The starting design is a 64-residue minibinder that lays two helices against its target, pyridoxamine 5'-phosphate oxidase from Methanomicrobia. All structures and binding effects here come from computation, and none has been measured.

Target sequence: MHVVQWHQVIITVKELPKKVQDLFNDDQAVKVLATQAKNGMLHAVPLGSLRALAPNTLIFANILAKETHANMEETLKRGGWVSALAIKGGEAYQVRCKAKTYMTSGPAYDRMSEVLKARGMTAAGVWLLEPIEVINQSPGPNAGKPM

Starting binder: DKILEKIQKKLVEARDIVSEAIDLVREAMKKGKNKKKLEKILEKLQEIDNALFDAYFKVEDLMQ

Modelled complex:
Amino acid sequence: MHVVQWHQVIITVKELPKKVQDLFNDDQAVKVLATQAKNGMLHAVPLGSLRALAPNTLIFANILAKETHANMEETLKRGGWVSALAIKGGEAYQVRCKAKTYMTSGPAYDRMSEVLKARGMTAAGVWLLEPIEVINQSPGPNAGKPM
Amino acid sequence: DKILEKIQKKLVEARDIVSEAIDLVREAMKKGKNKKKLEKILEKLQEIDNALFDAYFKVEDLMQ
């Protein structure tokens, strides 16, 4: 059994650089979420609803992604990580995140619902993600480097 | 507007602090003791986070 002293465990949420937020919020960017099942199986899916709702919050809507949703529930339970990626042109940014919560109502759900309504969509709920680490994946000399 | 940006930054910082508290409550809940009382505390912390997020969006709407 591993014992972690709570008082010394400080989880610092990364504040996303503005250009990273802008790329995630660009509807022309490709956004991908990578998740992991309990048995270790990797899953990667494009999520058009994946956005930066605040400098310390990524959000995506649960519409028809049953496997992603199940993996997110397991990740929240075990305290694991997921990886979000936004790509457009010569820019690509990876954000490693913790699962924060799933919501079917409230201000974050309402804000995402406004975005989805413009596209004729309705979400069962929304996942909030807590950014921990930002990695530049743009091709070039900074590829793979922390931001 | 620099004041509005400063308000949003403080709201982000407040949400980070609440998130740390939520993480600690969830860690304590894994130990099983006081689980129902900790669930009520978690619910209250989530309500506080929702209120902070609502304030964040109201400030953002003023910046439009």

On binder helix 1, V12, R15 and D16 gather around the target loop residue N56, while K9 and D23 form salt bridges with target E15 and K98. Helix 2 sets F53, Y56 and F57 against a surface that includes target L53, A54, P55 and P107. Its D49 and D61 pair with target K100 and R111. Each mutant is made from the current lead, the best design so far, and compared with it.

We begin with F53Y on helix 2, where the binder's phenylalanine packs against target L53, A54, T57 and A108. The mutant is a poorer predicted binder, and no reliable bound arrangement emerges. Tyrosine adds only a hydroxyl, but this largely nonpolar site may offer it neither room nor a hydrogen-bond partner.

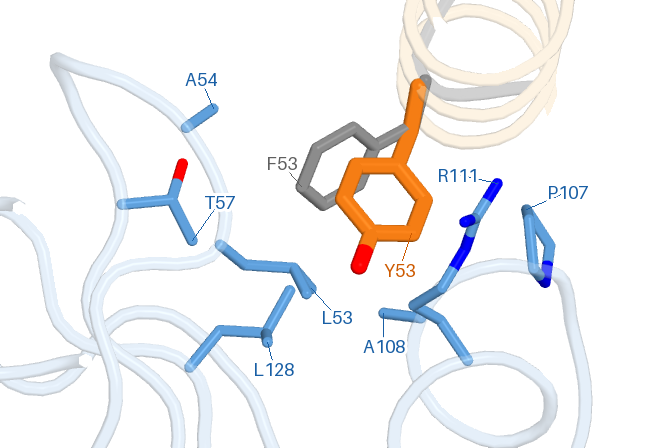
F53Y overlaid on the earlier pose near target L53, A54, T57 and A108, with the old side chain gray, the new one orange and target residues blue. Here and below, any dashes link polar atoms that lie close in one sampled model; only those that persist from model to model count as bonds in the text.

One turn along, F57Q replaces a ring that rests on target L53, P107 and R111. This substitution is predicted to diminish binding, and it leaves the binder's placement uncertain. A polar amide is probably a weak stand-in for a broad aromatic face against leucine and proline.

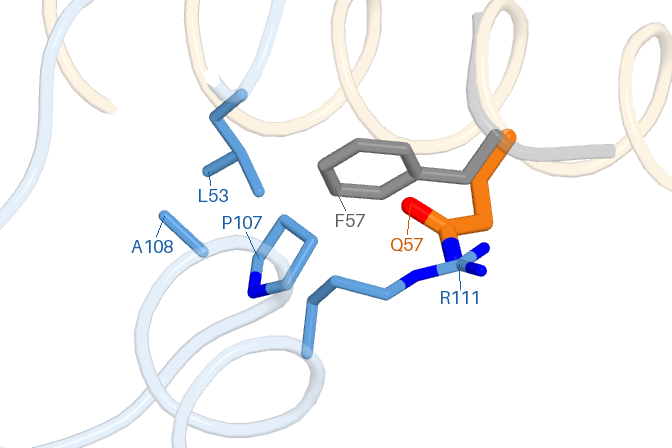
F57Q overlaid on the earlier pose, with target L53, P107, A108 and R111.

D54W changes a helix 2 aspartate that lies against target P107. The mutant ranks lower and cannot be docked with confidence. Tryptophan often stacks well on proline, but here the indole may be too large for the space.

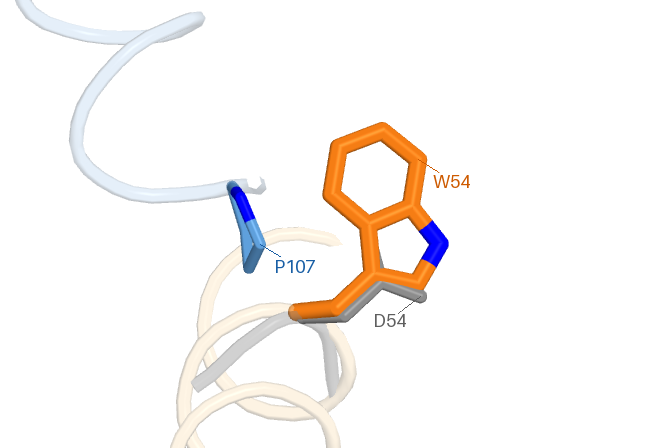
D54W overlaid on the earlier pose, beside target P107.

On helix 1, S19V alters a serine that only grazes target K100 and E130. The result is a poorer predicted binder with no dependable pose. Valine cannot hydrogen-bond to these charged neighbors, and its branched side chain is less suited to a helix; either could contribute.

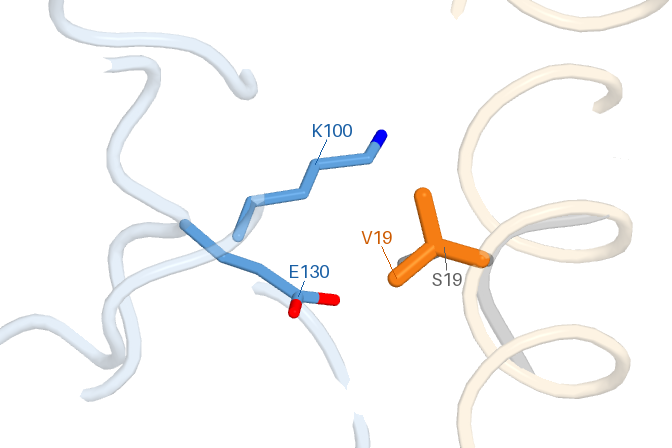
S19V overlaid on the earlier pose, with target K100 and E130.

L24I exchanges isomers at a helix 1 position with no consistent target contact. The ranking is essentially unchanged. The isoleucine does pack against target W6, so a new contact need not bring a predicted gain. The starting design remains the current lead.

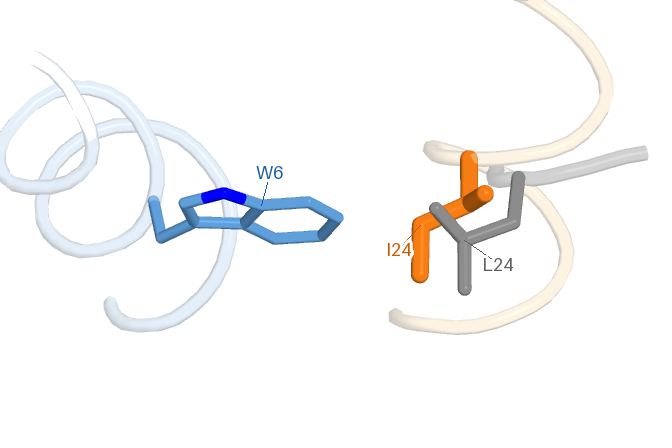
L24I beside target W6.

R15A trims a binder arginine that hydrogen-bonds to target N56 and T57 while sitting near the like charge of K100. Binding is predicted to diminish, and the model settles on no convincing complex. Losing the side chain's hydrogen bonding apparently costs more than any relief from repulsion returns.

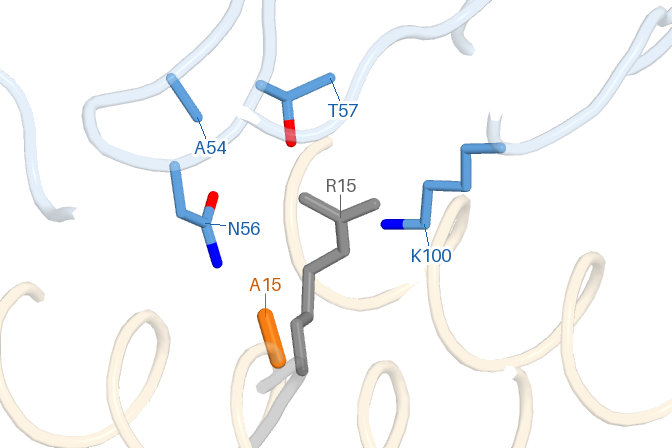
R15A with target A54, N56, T57 and K100.

E60F puts an aromatic ring on helix 2 in place of a glutamate that has no steady partner on the target. It ranks lower, without a trustworthy pose. The contacts do not explain this, though removing a negative charge near target R111 may matter.

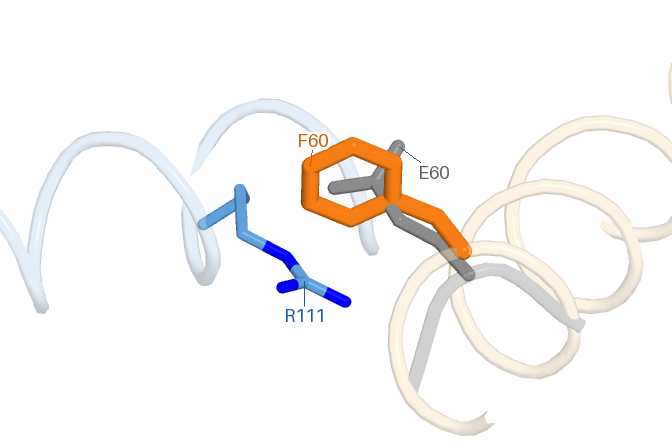
E60F overlaid on the earlier pose, near target R111.

D16N converts a helix 1 aspartate, hydrogen-bonded to target N56, into its amide. This mutant is a far better predicted binder. The asparagine keeps the bond to N56, packs against that residue and adds a hydrogen bond to the backbone of target K14. Elsewhere, binder F57 gains a backbone hydrogen bond to target R111. An amide can donate as well as accept hydrogen bonds, which plausibly suits this loop better than a carboxylate does. D16N is carried forward in the current lead.

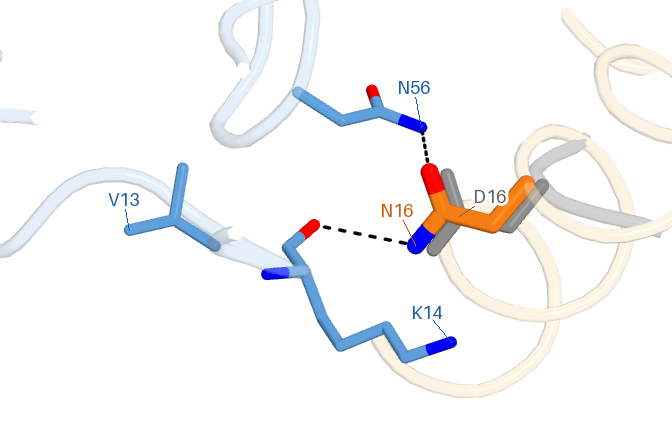
D16N with target V13, K14 and N56.

Next door, R15S shortens the arginine that bonds to target N56 and T57. The mutant ranks about level with the current lead, which stays. Serine keeps a hydrogen bond to N56, something an alanine side chain cannot do, and that may be enough. Other contacts are traded: binder S19 switches from target E130 to K100, F53 shifts from target A54 to L128, and E60 pairs with target R111, while V12 loses its backbone bond to N56.

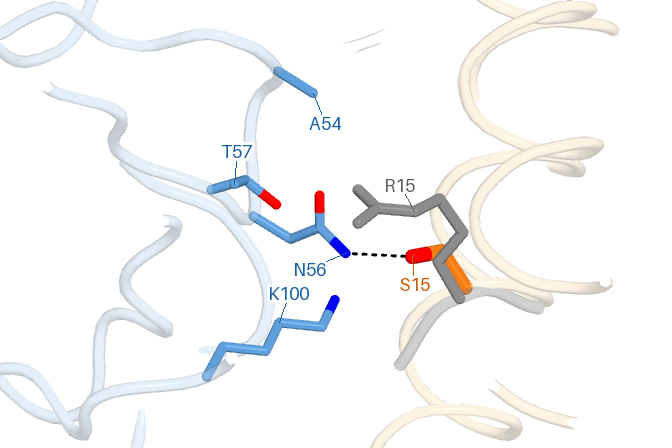
R15S with target A54, N56, T57 and K100.

Farther along helix 1, K30R replaces a lysine that hydrogen-bonds to the backbone of target R78. The substitution is predicted to boost binding. Arginine bonds to the backbone of target L76 and K77 and packs against R78. These residues close a target helix, where carbonyl oxygens tend to be exposed, and the guanidinium group probably engages them more fully than lysine's amine can. The current lead becomes D16N+K30R.

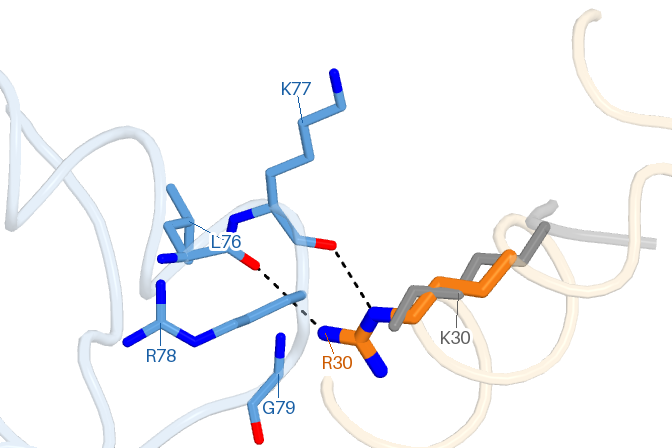
K30R with target L76, K77, R78 and G79.

F57Q now returns in this background, where the binder's phenylalanine packs on target L53, P107 and R111 and also makes a backbone hydrogen bond to R111. The mutant ranks far lower, and again its position on the target is unresolved. The gains on helix 1 seem unable to make up for the missing ring.

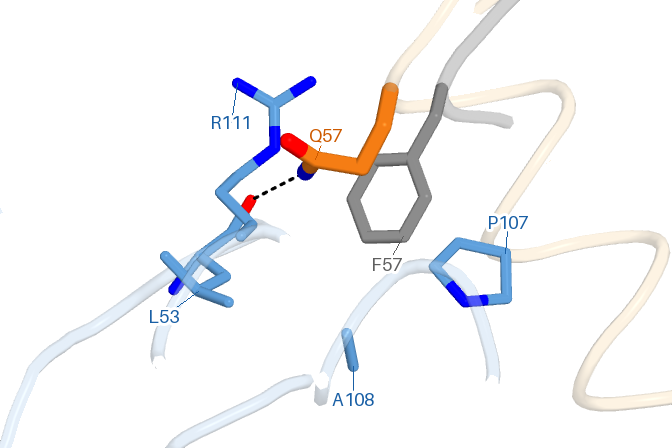
F57Q with target L53, P107, A108 and R111.

E60Y changes the binder glutamate that, in the current lead, just brushes target R111. It is a much poorer predicted binder. Tyrosine makes no more than glancing contact with R111 either. On the other helix, N16 gains a hydrogen bond to target E15, but K9 loses its salt bridge to that residue and R30 loses its bonds to target L76 and K77. Both aromatics tried at position 60 remove charge and add bulk, and these distant changes suggest that the whole binder shifts.

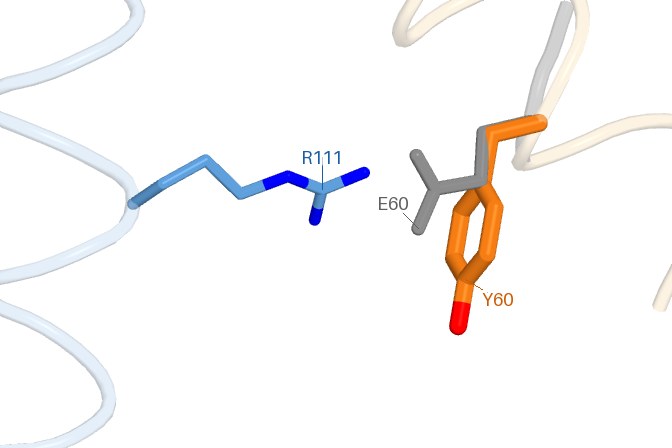
E60Y beside target R111.

E13S shortens a helix 1 glutamate with no lasting target contact. Predicted binding hardly moves. The serine finds no regular partner either, so this side chain probably contributes little to the interface, and the substitution is not kept.

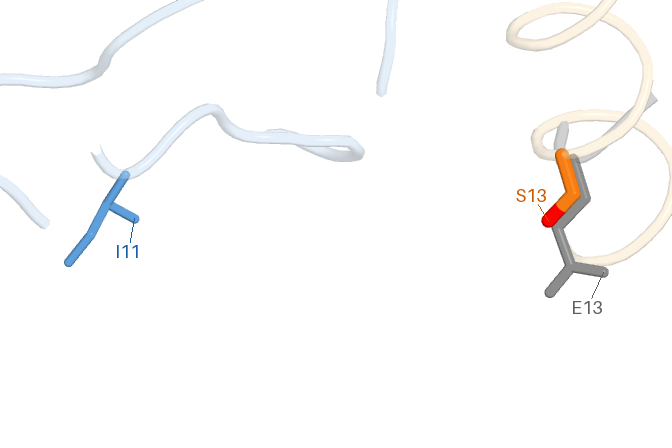
E13S near target I11.

I22W enlarges a helix 1 isoleucine that only skims target K100. The substitution is predicted to diminish binding sharply, and no credible pose is found. The bulky indole may crowd the target or disturb the packing between the binder's own helices.

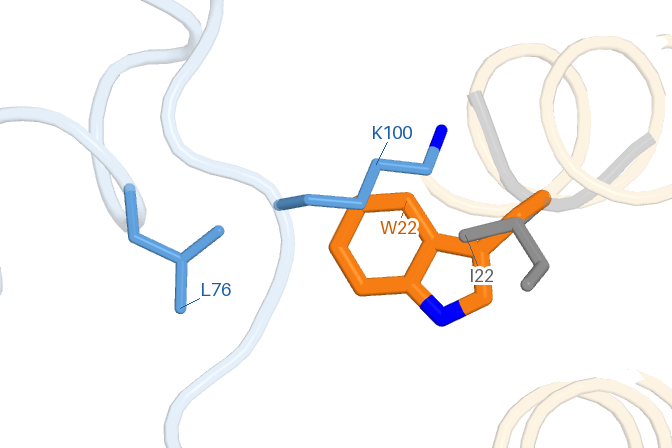
I22W overlaid on the earlier pose, with target L76 and K100.

K10Y swaps a helix 1 lysine that does not steadily touch the target. The mutant ranks much the same, and the current lead stands. Tyrosine also stays out of regular contact, which is probably why a ring is tolerated here.

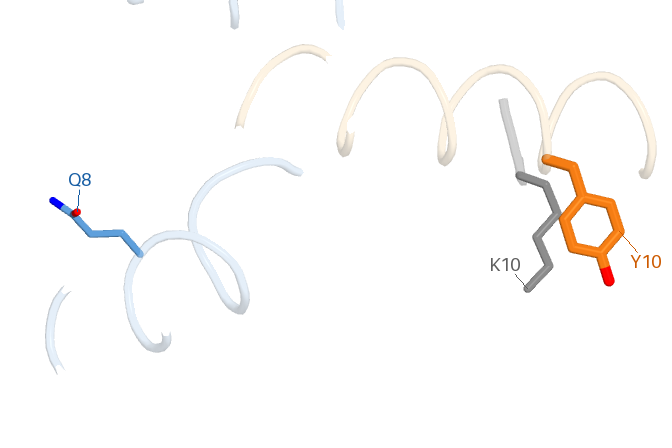
K10Y near target Q8.

On helix 2, Q46L replaces a glutamine in marginal contact with T101, on a target strand. The mutant is a better predicted binder. Leucine packs against T101, while binder E60 gains a salt bridge with target R111 and S19 gives up its hydrogen bond to target E130. Nonpolar contact with the threonine's methyl group is a likely contributor, as is leucine's preference for helices. The current lead is now D16N+K30R+Q46L.

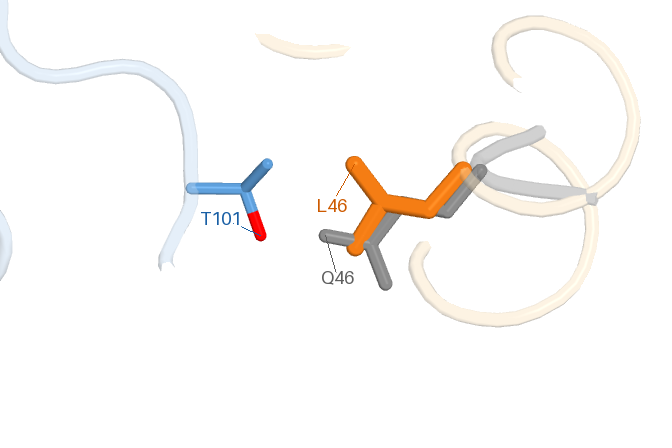
Q46L beside target T101.

R15Q offers an amide in place of the binder arginine that bonds to target N56 and T57. It ranks lower. Glutamine makes only faint contact with N56, T57 and K100. Binder V12 loses its backbone bond to N56, E20 loses a salt bridge with target K14, and F53 moves from target A54 to L128. The V12 and F53 changes also occur with serine, so they are unlikely to be decisive alone. The four residues tried at position 15 suggest that a hydrogen bond to N56 is what counts: arginine and serine make one, whereas glutamine and alanine show none.

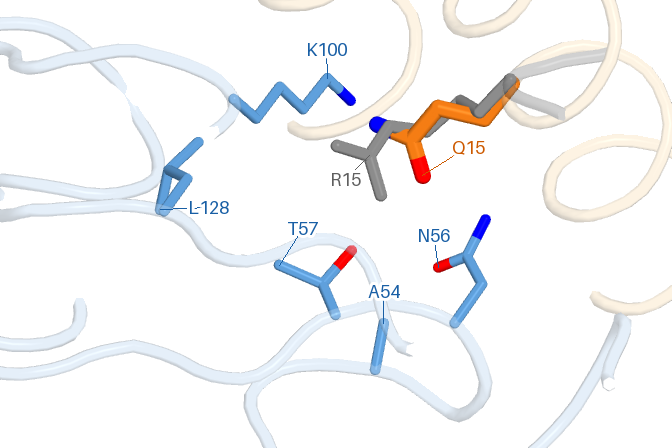
R15Q with target A54, N56, T57, K100 and L128.

The best design overall is D16N+K30R+Q46L, a far better predicted binder than the start, with a confidently modelled interface.

Final binder: DKILEKIQKKLVEARNIVSEAIDLVREAMRKGKNKKKLEKILEKLLEIDNALFDAYFKVEDLMQ

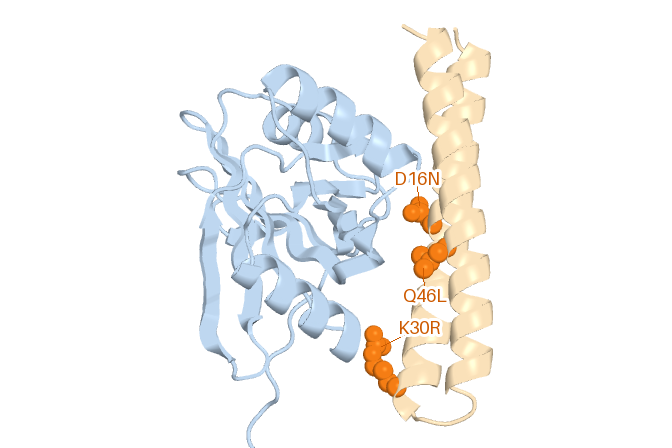
The final complex, with the target pale blue, the binder pale orange and the side chains that differ from the start as orange spheres.

For this target, the predictions favor nonpolar packing from helix 2 and well-placed hydrogen bonds from helix 1. Keep phenylalanine at binder positions 53 and 57, against the patch formed by target L53, A54, P107 and A108, and use leucine at 46 to cover target T101. At the target's N56 loop, they favor asparagine at binder position 16 and a side chain at 15 that actually bonds to N56, as arginine and serine do. Arginine at 30 suits the backbone at the end of the target helix around L76 and K77.

Salt bridges surround these contacts, joining binder K9, E20, D23 and D49 to target E15, K14, K98 and K100, respectively, and binder E60 and D61 to target R111. Of these binder positions only 60 is probed, and there glutamate is favored over either aromatic. The predictions argue against tyrosine at binder position 53, glutamine at 57, alanine or glutamine at 15, valine at 19 and tryptophan at 22 or 54. Positions 10, 13 and 24 accept the substitutions tried, with no predicted benefit.